# Fitting a minibinder to an EthD family reductase

A protein surface that mixes helices with a β-strand poses several chemical problems at once. Its nonpolar side chains favor burial, while its charges and backbone polar groups are comfortable in water and need suitable partners if they are covered. The target here, an EthD family reductase from Arthrobacter, presents such a surface to a minibinder of 85 residues.

Target sequence: MHTLVVLFRQPRDPAAFRRHYRNVHLPLVRNIPGLRELRASEELRSAEEQPPYFALFEADFDDESAMQESLTTAEGQAANADIPRFATGGLTVFTYRN

Starting binder: MISERLLFAIKMVLNFIDDPKVRKEALSVAAEMIEKGESSGKKKFSSGDYEFELSYRREDGIEEFEIEFRKKDDPEYTKFTLIVQ

Modelled complex:
Amino acid sequence: MHTLVVLFRQPRDPAAFRRHYRNVHLPLVRNIPGLRELRASEELRSAEEQPPYFALFEADFDDESAMQESLTTAEGQAANADIPRFATGGLTVFTYRN
Amino acid sequence: MISERLLFAIKMVLNFIDDPKVRKEALSVAAEMIEKGESSGKKKFSSGDYEFELSYRREDGIEEFEIEFRKKDDPEYTKFTLIVQ
Repeated sequence: MHTLVVLFRQPRDPAAFRRHYRNVHLPLVRNIPGLRELRASEELRSAEEQPPYFALFEADFDDESAMQESLTTAEGQAANADIPRFATGGLTVFTYRN
Repeated sequence: MISERLLFAIKMVLNFIDDPKVRKEALSVAAEMIEKGESSGKKKFSSGDYEFELSYRREDGIEEFEIEFRKKDDPEYTKFTLIVQ
């Protein structure tokens, strides 16, 4: 199994982020063929007063090849193209084999 | 290839830039850094109204690319960290 991880940095407008993320972005992601599991959180906690990231997104695929195929579909490209509309603070993205 | 995946991810992140000439120039600089074949590199440059700081690192089959940018009159930076195995 191969997992894509996205850690969203603090956006300039948190309320706008949450509205667009929930109502537009996550539905686009759910349309991606080959997506096995989706895990998301908008309530990250840390021992520090301010958590280092605003939100977490994880997506599981059968393997790295399946992930690449899924992300290159029209649906995968649409989801990626949507990210700038709400993720104004940037993000960190990485993948791993499970 | 690993470079192809990283360049694709960089291209997608550059959609934050509203000037197509700036996007093309930033992508060209990033591609040059990756194709140079060194295990790390950093580059600062300006393009249009934007300032960029790019960094690339490759270690143990893992590639990391950081993009920081802002408009010249914007006090805040946008930062992307892309990690590919």

Every structure and every change in binding described here is computed, not measured. Each mutant is made from the best design so far, and all edits are to the binder.

## The binder's sheet and first helix

Gly41→Ala adds a methyl group to strand 1. The starting design cannot be placed reliably on the target, so the glycine has no known contacts. The edit is predicted to leave binding about the same. Ala41 makes no consistent contact with the target, and the starting design stays.

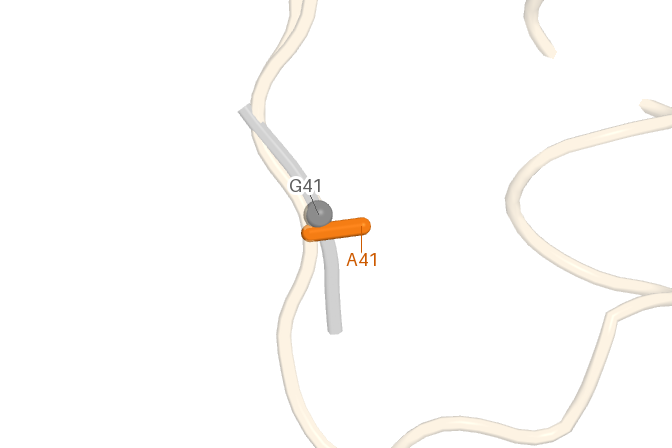
Gly41→Ala, with the old side chain gray and the new one orange; target residues, blue in these close-ups, are too distant to appear here. Here and below, any dashes link polar atoms that lie close in one sampled model; the text follows the consensus of the predictions, so the two can differ.

The next mutant combines Phe16→Thr in helix 1, Phe69→Tyr in strand 3 and Thr78→Met in strand 4, again with no known contacts to start from. Predicted affinity rises sharply, and all three edits are carried forward.

The binder now has a defined position around the target's Pro84. Thr16 rests against that proline, Tyr69 grazes it, and Met78 covers both it and the target's Ala87. A flexible, nonpolar methionine plausibly suits these small hydrophobic residues, though the gain cannot be assigned to any one edit.

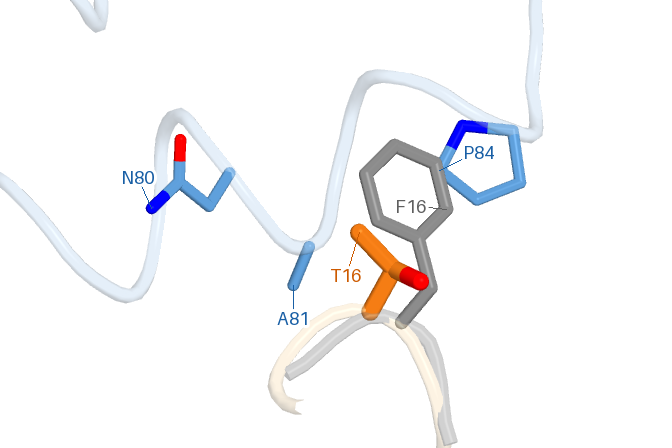
Phe16→Thr beside the target's Asn80, Ala81 and Pro84, with the old binder laid onto the new pose.

## Strand 4 and the loop leading into it

Ile83→Val shortens a strand 4 residue that leans on the target's Thr92 and hydrogen-bonds, backbone to backbone, with its Val93. In the prediction, this seems to hurt binding, and isoleucine stays. Valine preserves the backbone bond but loses the Thr92 contact, which suggests that isoleucine's extra carbon supplies useful packing across the paired strands.

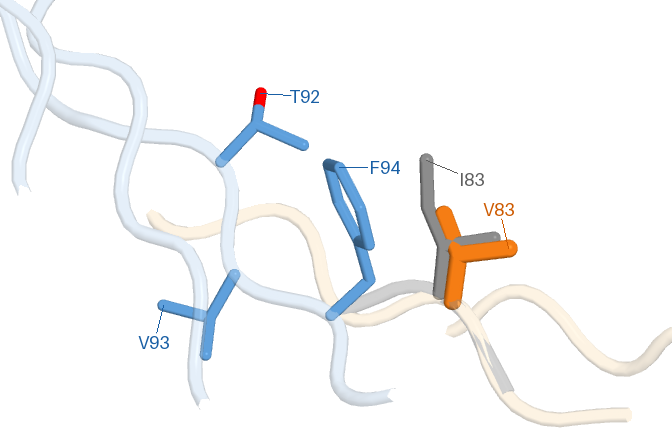
Ile83→Val with the target's Thr92, Val93 and Phe94.

Glu76→Arg changes a loop residue that lies against the target's Arg12 and forms a salt bridge with it. The mutant is predicted to underperform the best design so far and is set aside. Arg76 still touches the target's arginine, but two positive charges now sit together, so attraction has probably become repulsion.

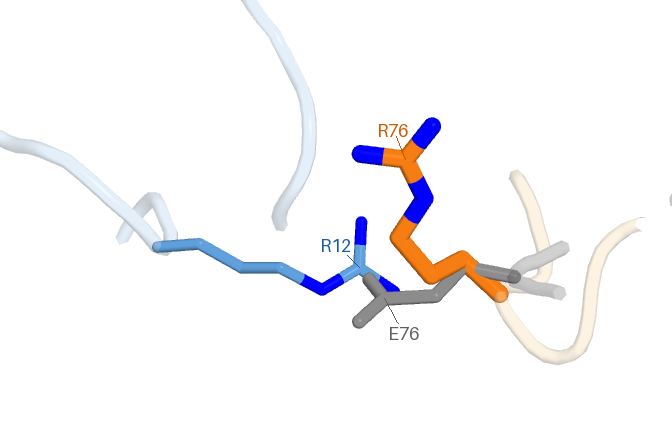
Glu76→Arg next to the target's Arg12.

Lys36→Ser, Met78→Phe and Ile83→Lys come together. Lys36, in helix 2, has no regular partner, while Met78 covers the target's Pro84 and Ala87, and the binder's Ile83 meets the target's Thr92 and Val93. This mutant is modelled as a far worse binder and is dropped.

It has no reliable bound position. A rigid ring at 78 or a charge at 83 could each disturb the packing, but their effects cannot be separated.

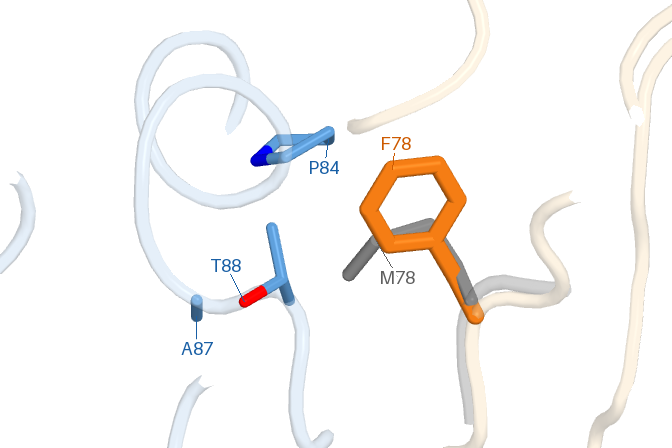
Met78→Phe with the target's Pro84, Ala87 and Thr88.

## Helix 1 and the charged contacts

Phe8→Val, Glu76→Arg and Lys79→Leu span the interface. Phe8 lies across the target's helical Gln68, Leu71 and Thr72, Glu76 pairs with the target's Arg12, and Lys79 bonds through its backbone to the target's Leu91. Computed binding after these edits is greatly reduced, and none is kept.

No dependable complex emerges. The charge reversal was already unfavorable alone, and replacing a broad aromatic ring with a small valine may add to the damage.

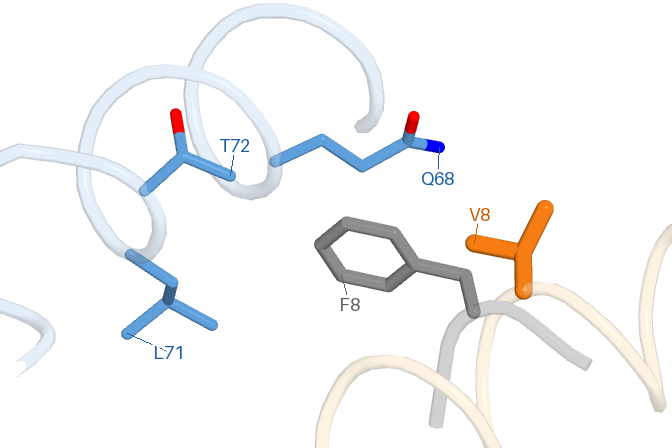
Phe8→Val facing the target's Gln68, Leu71 and Thr72.

Arg5→Met and Met12→Val both fall in helix 1, where Arg5 lies against the target's Glu64 in a salt bridge and Met12 touches the target's Leu71. The pair is predicted to leave a much poorer binder and is discarded. The binder's placement becomes uncertain, perhaps because methionine cannot replace the positive charge, or because valine is shorter than methionine and less suited to a helix.

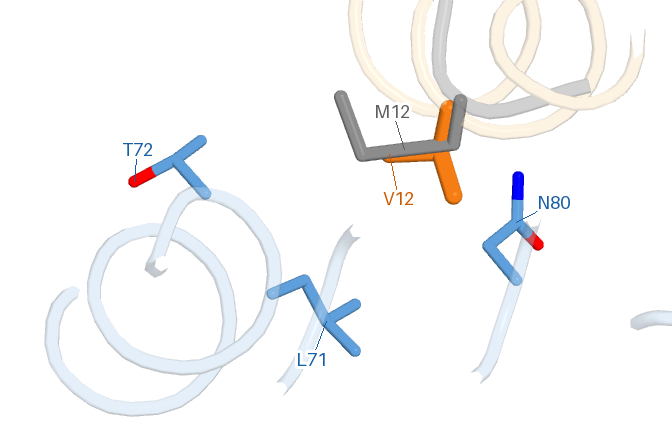
Met12→Val near the target's Leu71, Thr72 and Asn80.

Ile10→Val, Ile67→Val and Glu76→Asp each remove one carbon. The isoleucines, in helix 1 and strand 3, have no lasting target contacts, while Glu76 both packs and pairs with the target's Arg12. Predicted affinity rises, making this the best design so far.

Asp76 keeps the salt bridge without the close packing, and neither valine engages the target. A shorter acid may hold the charge pair with less loss of flexibility, or the valines may adjust the binder's own fold.

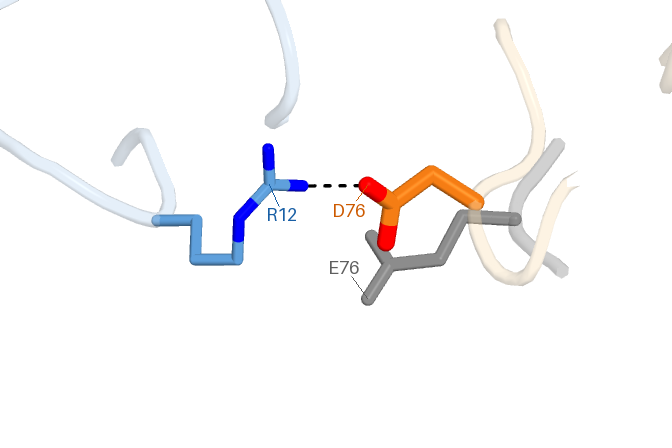
Glu76→Asp next to the target's Arg12.

## The binding face and the framework behind it

Ile34→Val trims a helix 2 residue with no persistent target contact. The edit seems to hurt predicted binding and is not kept. Val34 has no target partner either, so the contacts do not explain the loss.

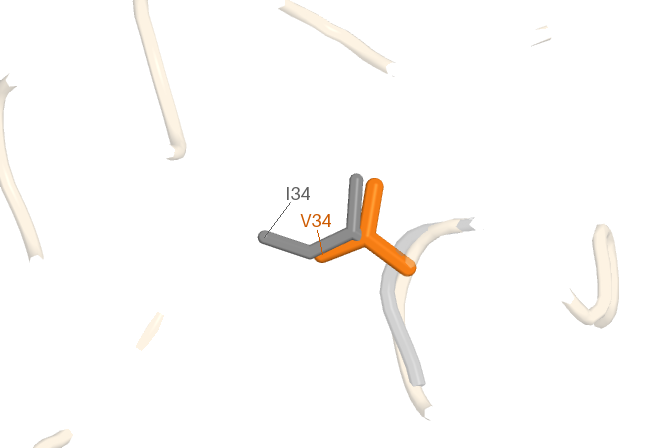
Ile34→Val, with no target residue near enough to draw.

Asp76→Glu and Met78→Tyr alter the salt bridge to the target's Arg12 and the side chain covering its Pro84 and Ala87. The mutant is computed to fall far short of the best design so far and is dropped. It cannot be placed with confidence. Because glutamate at 76 was compatible with an earlier complex, the bulky tyrosine is the likelier cause, although it is not tested alone.

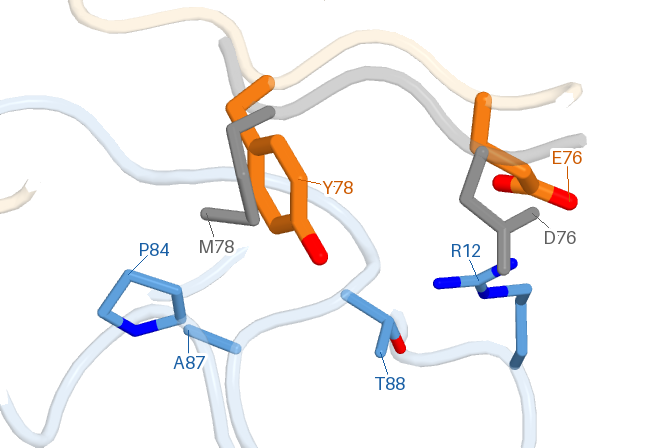
Met78→Tyr and Asp76→Glu with the target's Arg12, Pro84, Ala87 and Thr88.

Arg58→Phe, Glu63→Met and Val84→Ala change strands 2, 3 and 4 at positions without stable target contacts. The result is predicted to be a worse binder, so the old residues remain. None of the replacements engages the target, which leaves the loss unexplained at the interface.

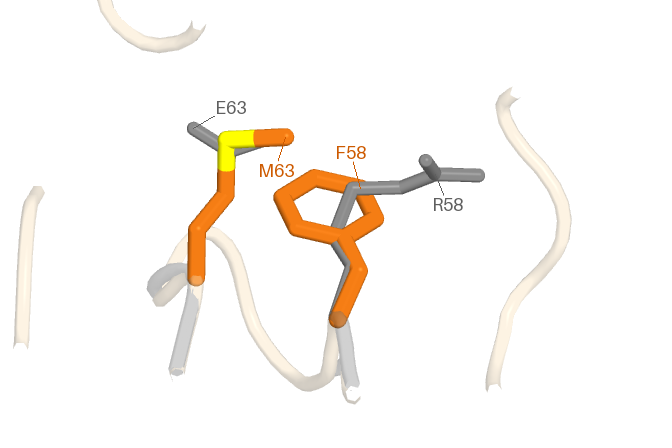
Arg58→Phe and Glu63→Met, with no target residue close enough to show.

Next come Arg5→Asp, Thr81→Ile and Ile83→Leu. Arg5 pairs with the target's Glu64. The binder's Thr81 and Ile83 both touch the target's Thr92 and bond to the backbone of its Val93, and Thr81 also bonds to that of its Leu91. Modelled binding is sharply reduced, and the edits are discarded.

The complex loses its defined arrangement. Aspartate would put a negative charge opposite the target's Glu64, and the reshaped strand side chains may fit its Thr92 less well.

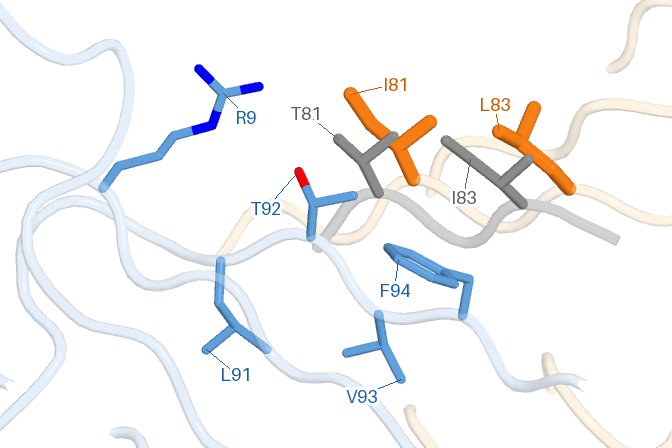
Thr81→Ile and Ile83→Leu with the target's Arg9 and its strand from Leu91 to Phe94.

Glu53→Arg reverses a charge in strand 2, at a position with no regular target partner. It is predicted to make a better binder and is carried forward. Arg53 forms no lasting contact either, so direct interactions do not account for the gain. Longer-range electrostatics or an effect within the binder is possible.

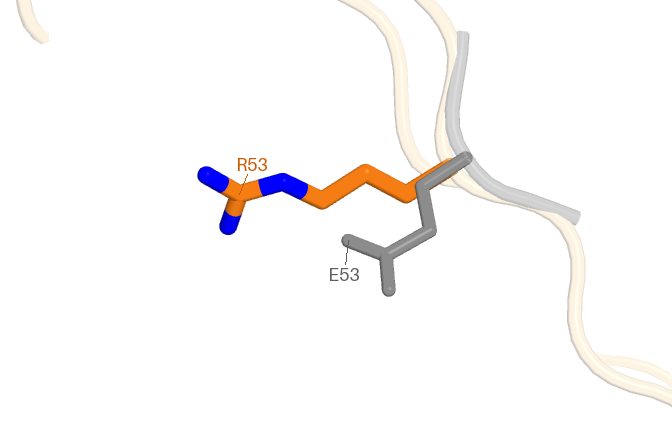
Glu53→Arg, with no target residue near enough to draw.

## Where helix and sheet meet the target

Asn15→Asp, Tyr69→Ala and Lys79→Tyr are made together. Asn15 brushes the target's Asn80 and Ala81, Tyr69 grazes its Pro84, and Lys79 bonds to the backbone of its Leu91. Predicted affinity falls steeply, and the best design so far stands.

No trustworthy bound position remains. Light contacts may matter more than they appear to, or the edits may disturb the binder's sheet, but no single cause can be picked out.

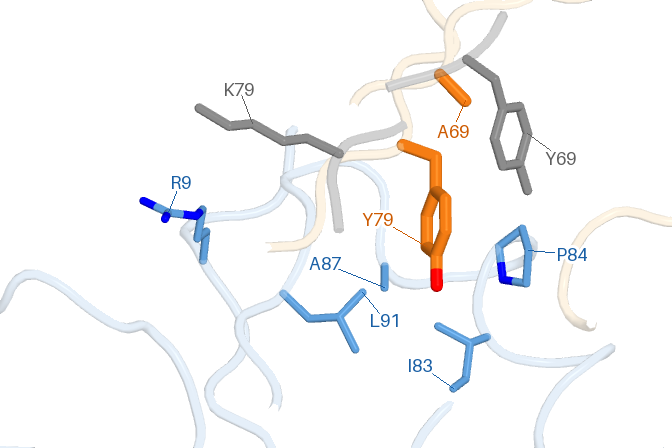
Lys79→Tyr and Tyr69→Ala with the target's Arg9, Ile83, Pro84, Ala87 and Leu91.

Ile34→Val is now made in the design carrying Arg53, where Ile34 still lacks a target partner. It again seems to hurt computed binding and is left out. Valine gains no contact, and the repeated result hints that isoleucine helps support the binder's own structure.

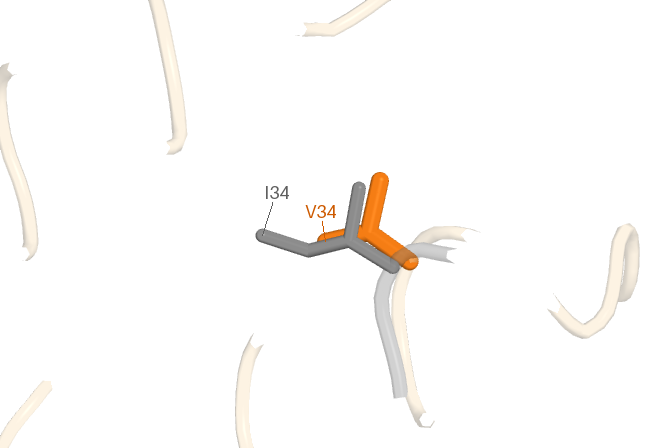
Ile34→Val, with no target residue close enough to appear.

Arg5→Lys, Met78→Arg and Leu82→Ile change the residues that meet, respectively, the target's Glu64, its Pro84 and Ala87, and its Val93. This set is predicted to underperform the best design so far by a wide margin and is dropped.

The binder no longer settles into a clear position. Arginine would bring a charge onto a nonpolar patch, though the two conservative edits also change reach and shape and could share the blame.

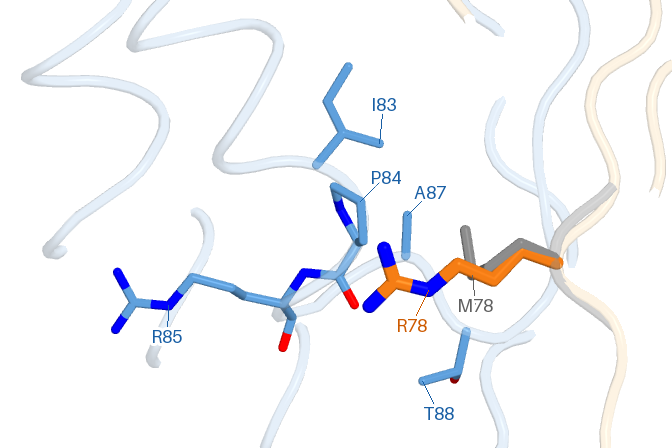
Met78→Arg laid onto the earlier design's pose, with the target's Ile83, Pro84, Arg85, Ala87 and Thr88.

Val13→Ala and Phe52→Leu shrink two side chains. Val13, in helix 1, only skims the target's Asn80, and Phe52, in strand 2, has no consistent target contact. The mutant is modelled as a far better binder, and both edits are kept.

Neither new residue holds a target contact, but the binder's Met12 now rests against the target's Asn80. Smaller side chains may let helix 1 sit more snugly, and alanine favors helices more than valine does. Either edit, or both, could be responsible.

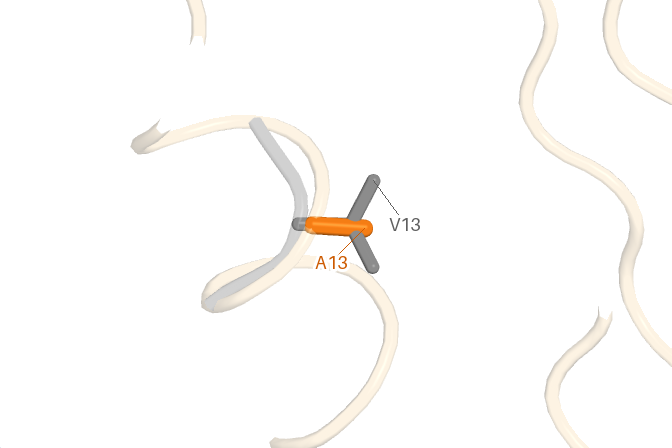
Val13→Ala, with no target residue near enough to show.

Asp76→Tyr, Met78→Leu and Leu82→Ala replace the acid lying against the target's Arg12, the cover over its Pro84 and Ala87, and the partner of its Val93. Predicted binding is greatly reduced, and the edits are not kept.

Tyr76 touches the target's Arg12 but cannot form a salt bridge. Leu78 keeps the target's Pro84 while trading its Ala87 for Thr88, and Ala82 scarcely reaches the target's Val93. Lost charge pairing and altered packing probably both contribute.

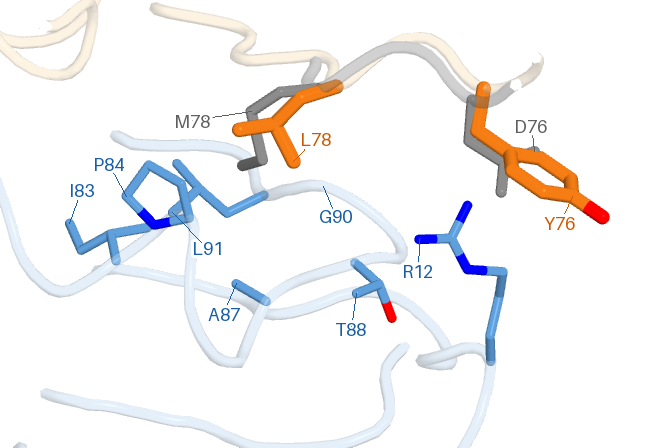
Met78→Leu and Asp76→Tyr among target residues including Arg12, Pro84, Ala87 and Thr88.

## The interface as a whole

The best design overall carries Ile10→Val, Val13→Ala, Phe16→Thr, Phe52→Leu, Glu53→Arg, Ile67→Val, Phe69→Tyr, Glu76→Asp and Thr78→Met. It is predicted to bind far better than the start, with a confidently modelled interface.

Final binder: MISERLLFAVKMALNTIDDPKVRKEALSVAAEMIEKGESSGKKKFSSGDYELRLSYRREDGIEEFEVEYRKKDDPDYMKFTLIVQ

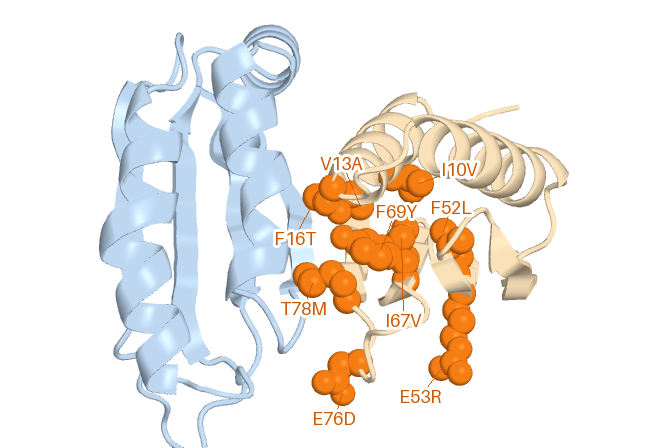
The final complex, with the target pale blue, the binder pale orange and the side chains that differ from the start as orange spheres.

The predictions favor a binder that pairs a strand with the target's own. Binder positions 79, 81 and 83 supply backbone hydrogen bonds to the target's Leu91 and Val93. Nonpolar side chains with enough reach accompany that pairing: Phe80 against the target's Ile83 and Leu91, Leu82 against its Val93, and isoleucine in preference to valine at 83, against its Thr92.

Helix 1 provides a second surface, with aromatic Phe8 over the target's Gln68, Leu71 and Thr72, flexible Met12 on its Leu71 and Asn80, and compact Thr16 on its Asn80 and Pro84. Nearby, Met78 covers the target's Pro84 and Ala87. Every mutant replacing that methionine fares far worse in the predictions, although each also carries other edits. Complementary charges complete the interface, with Arg5 opposite the target's Glu64 and an acid at 76 opposite its Arg12.

The predictions argue against placing like charges at those two sites and, more tentatively, against rings or charges at binder position 78 and shorter side chains at 8, 12 and 82. Away from the target, they favor keeping the binder's Ile34, placing arginine at 53, and combining Ala13 with Leu52.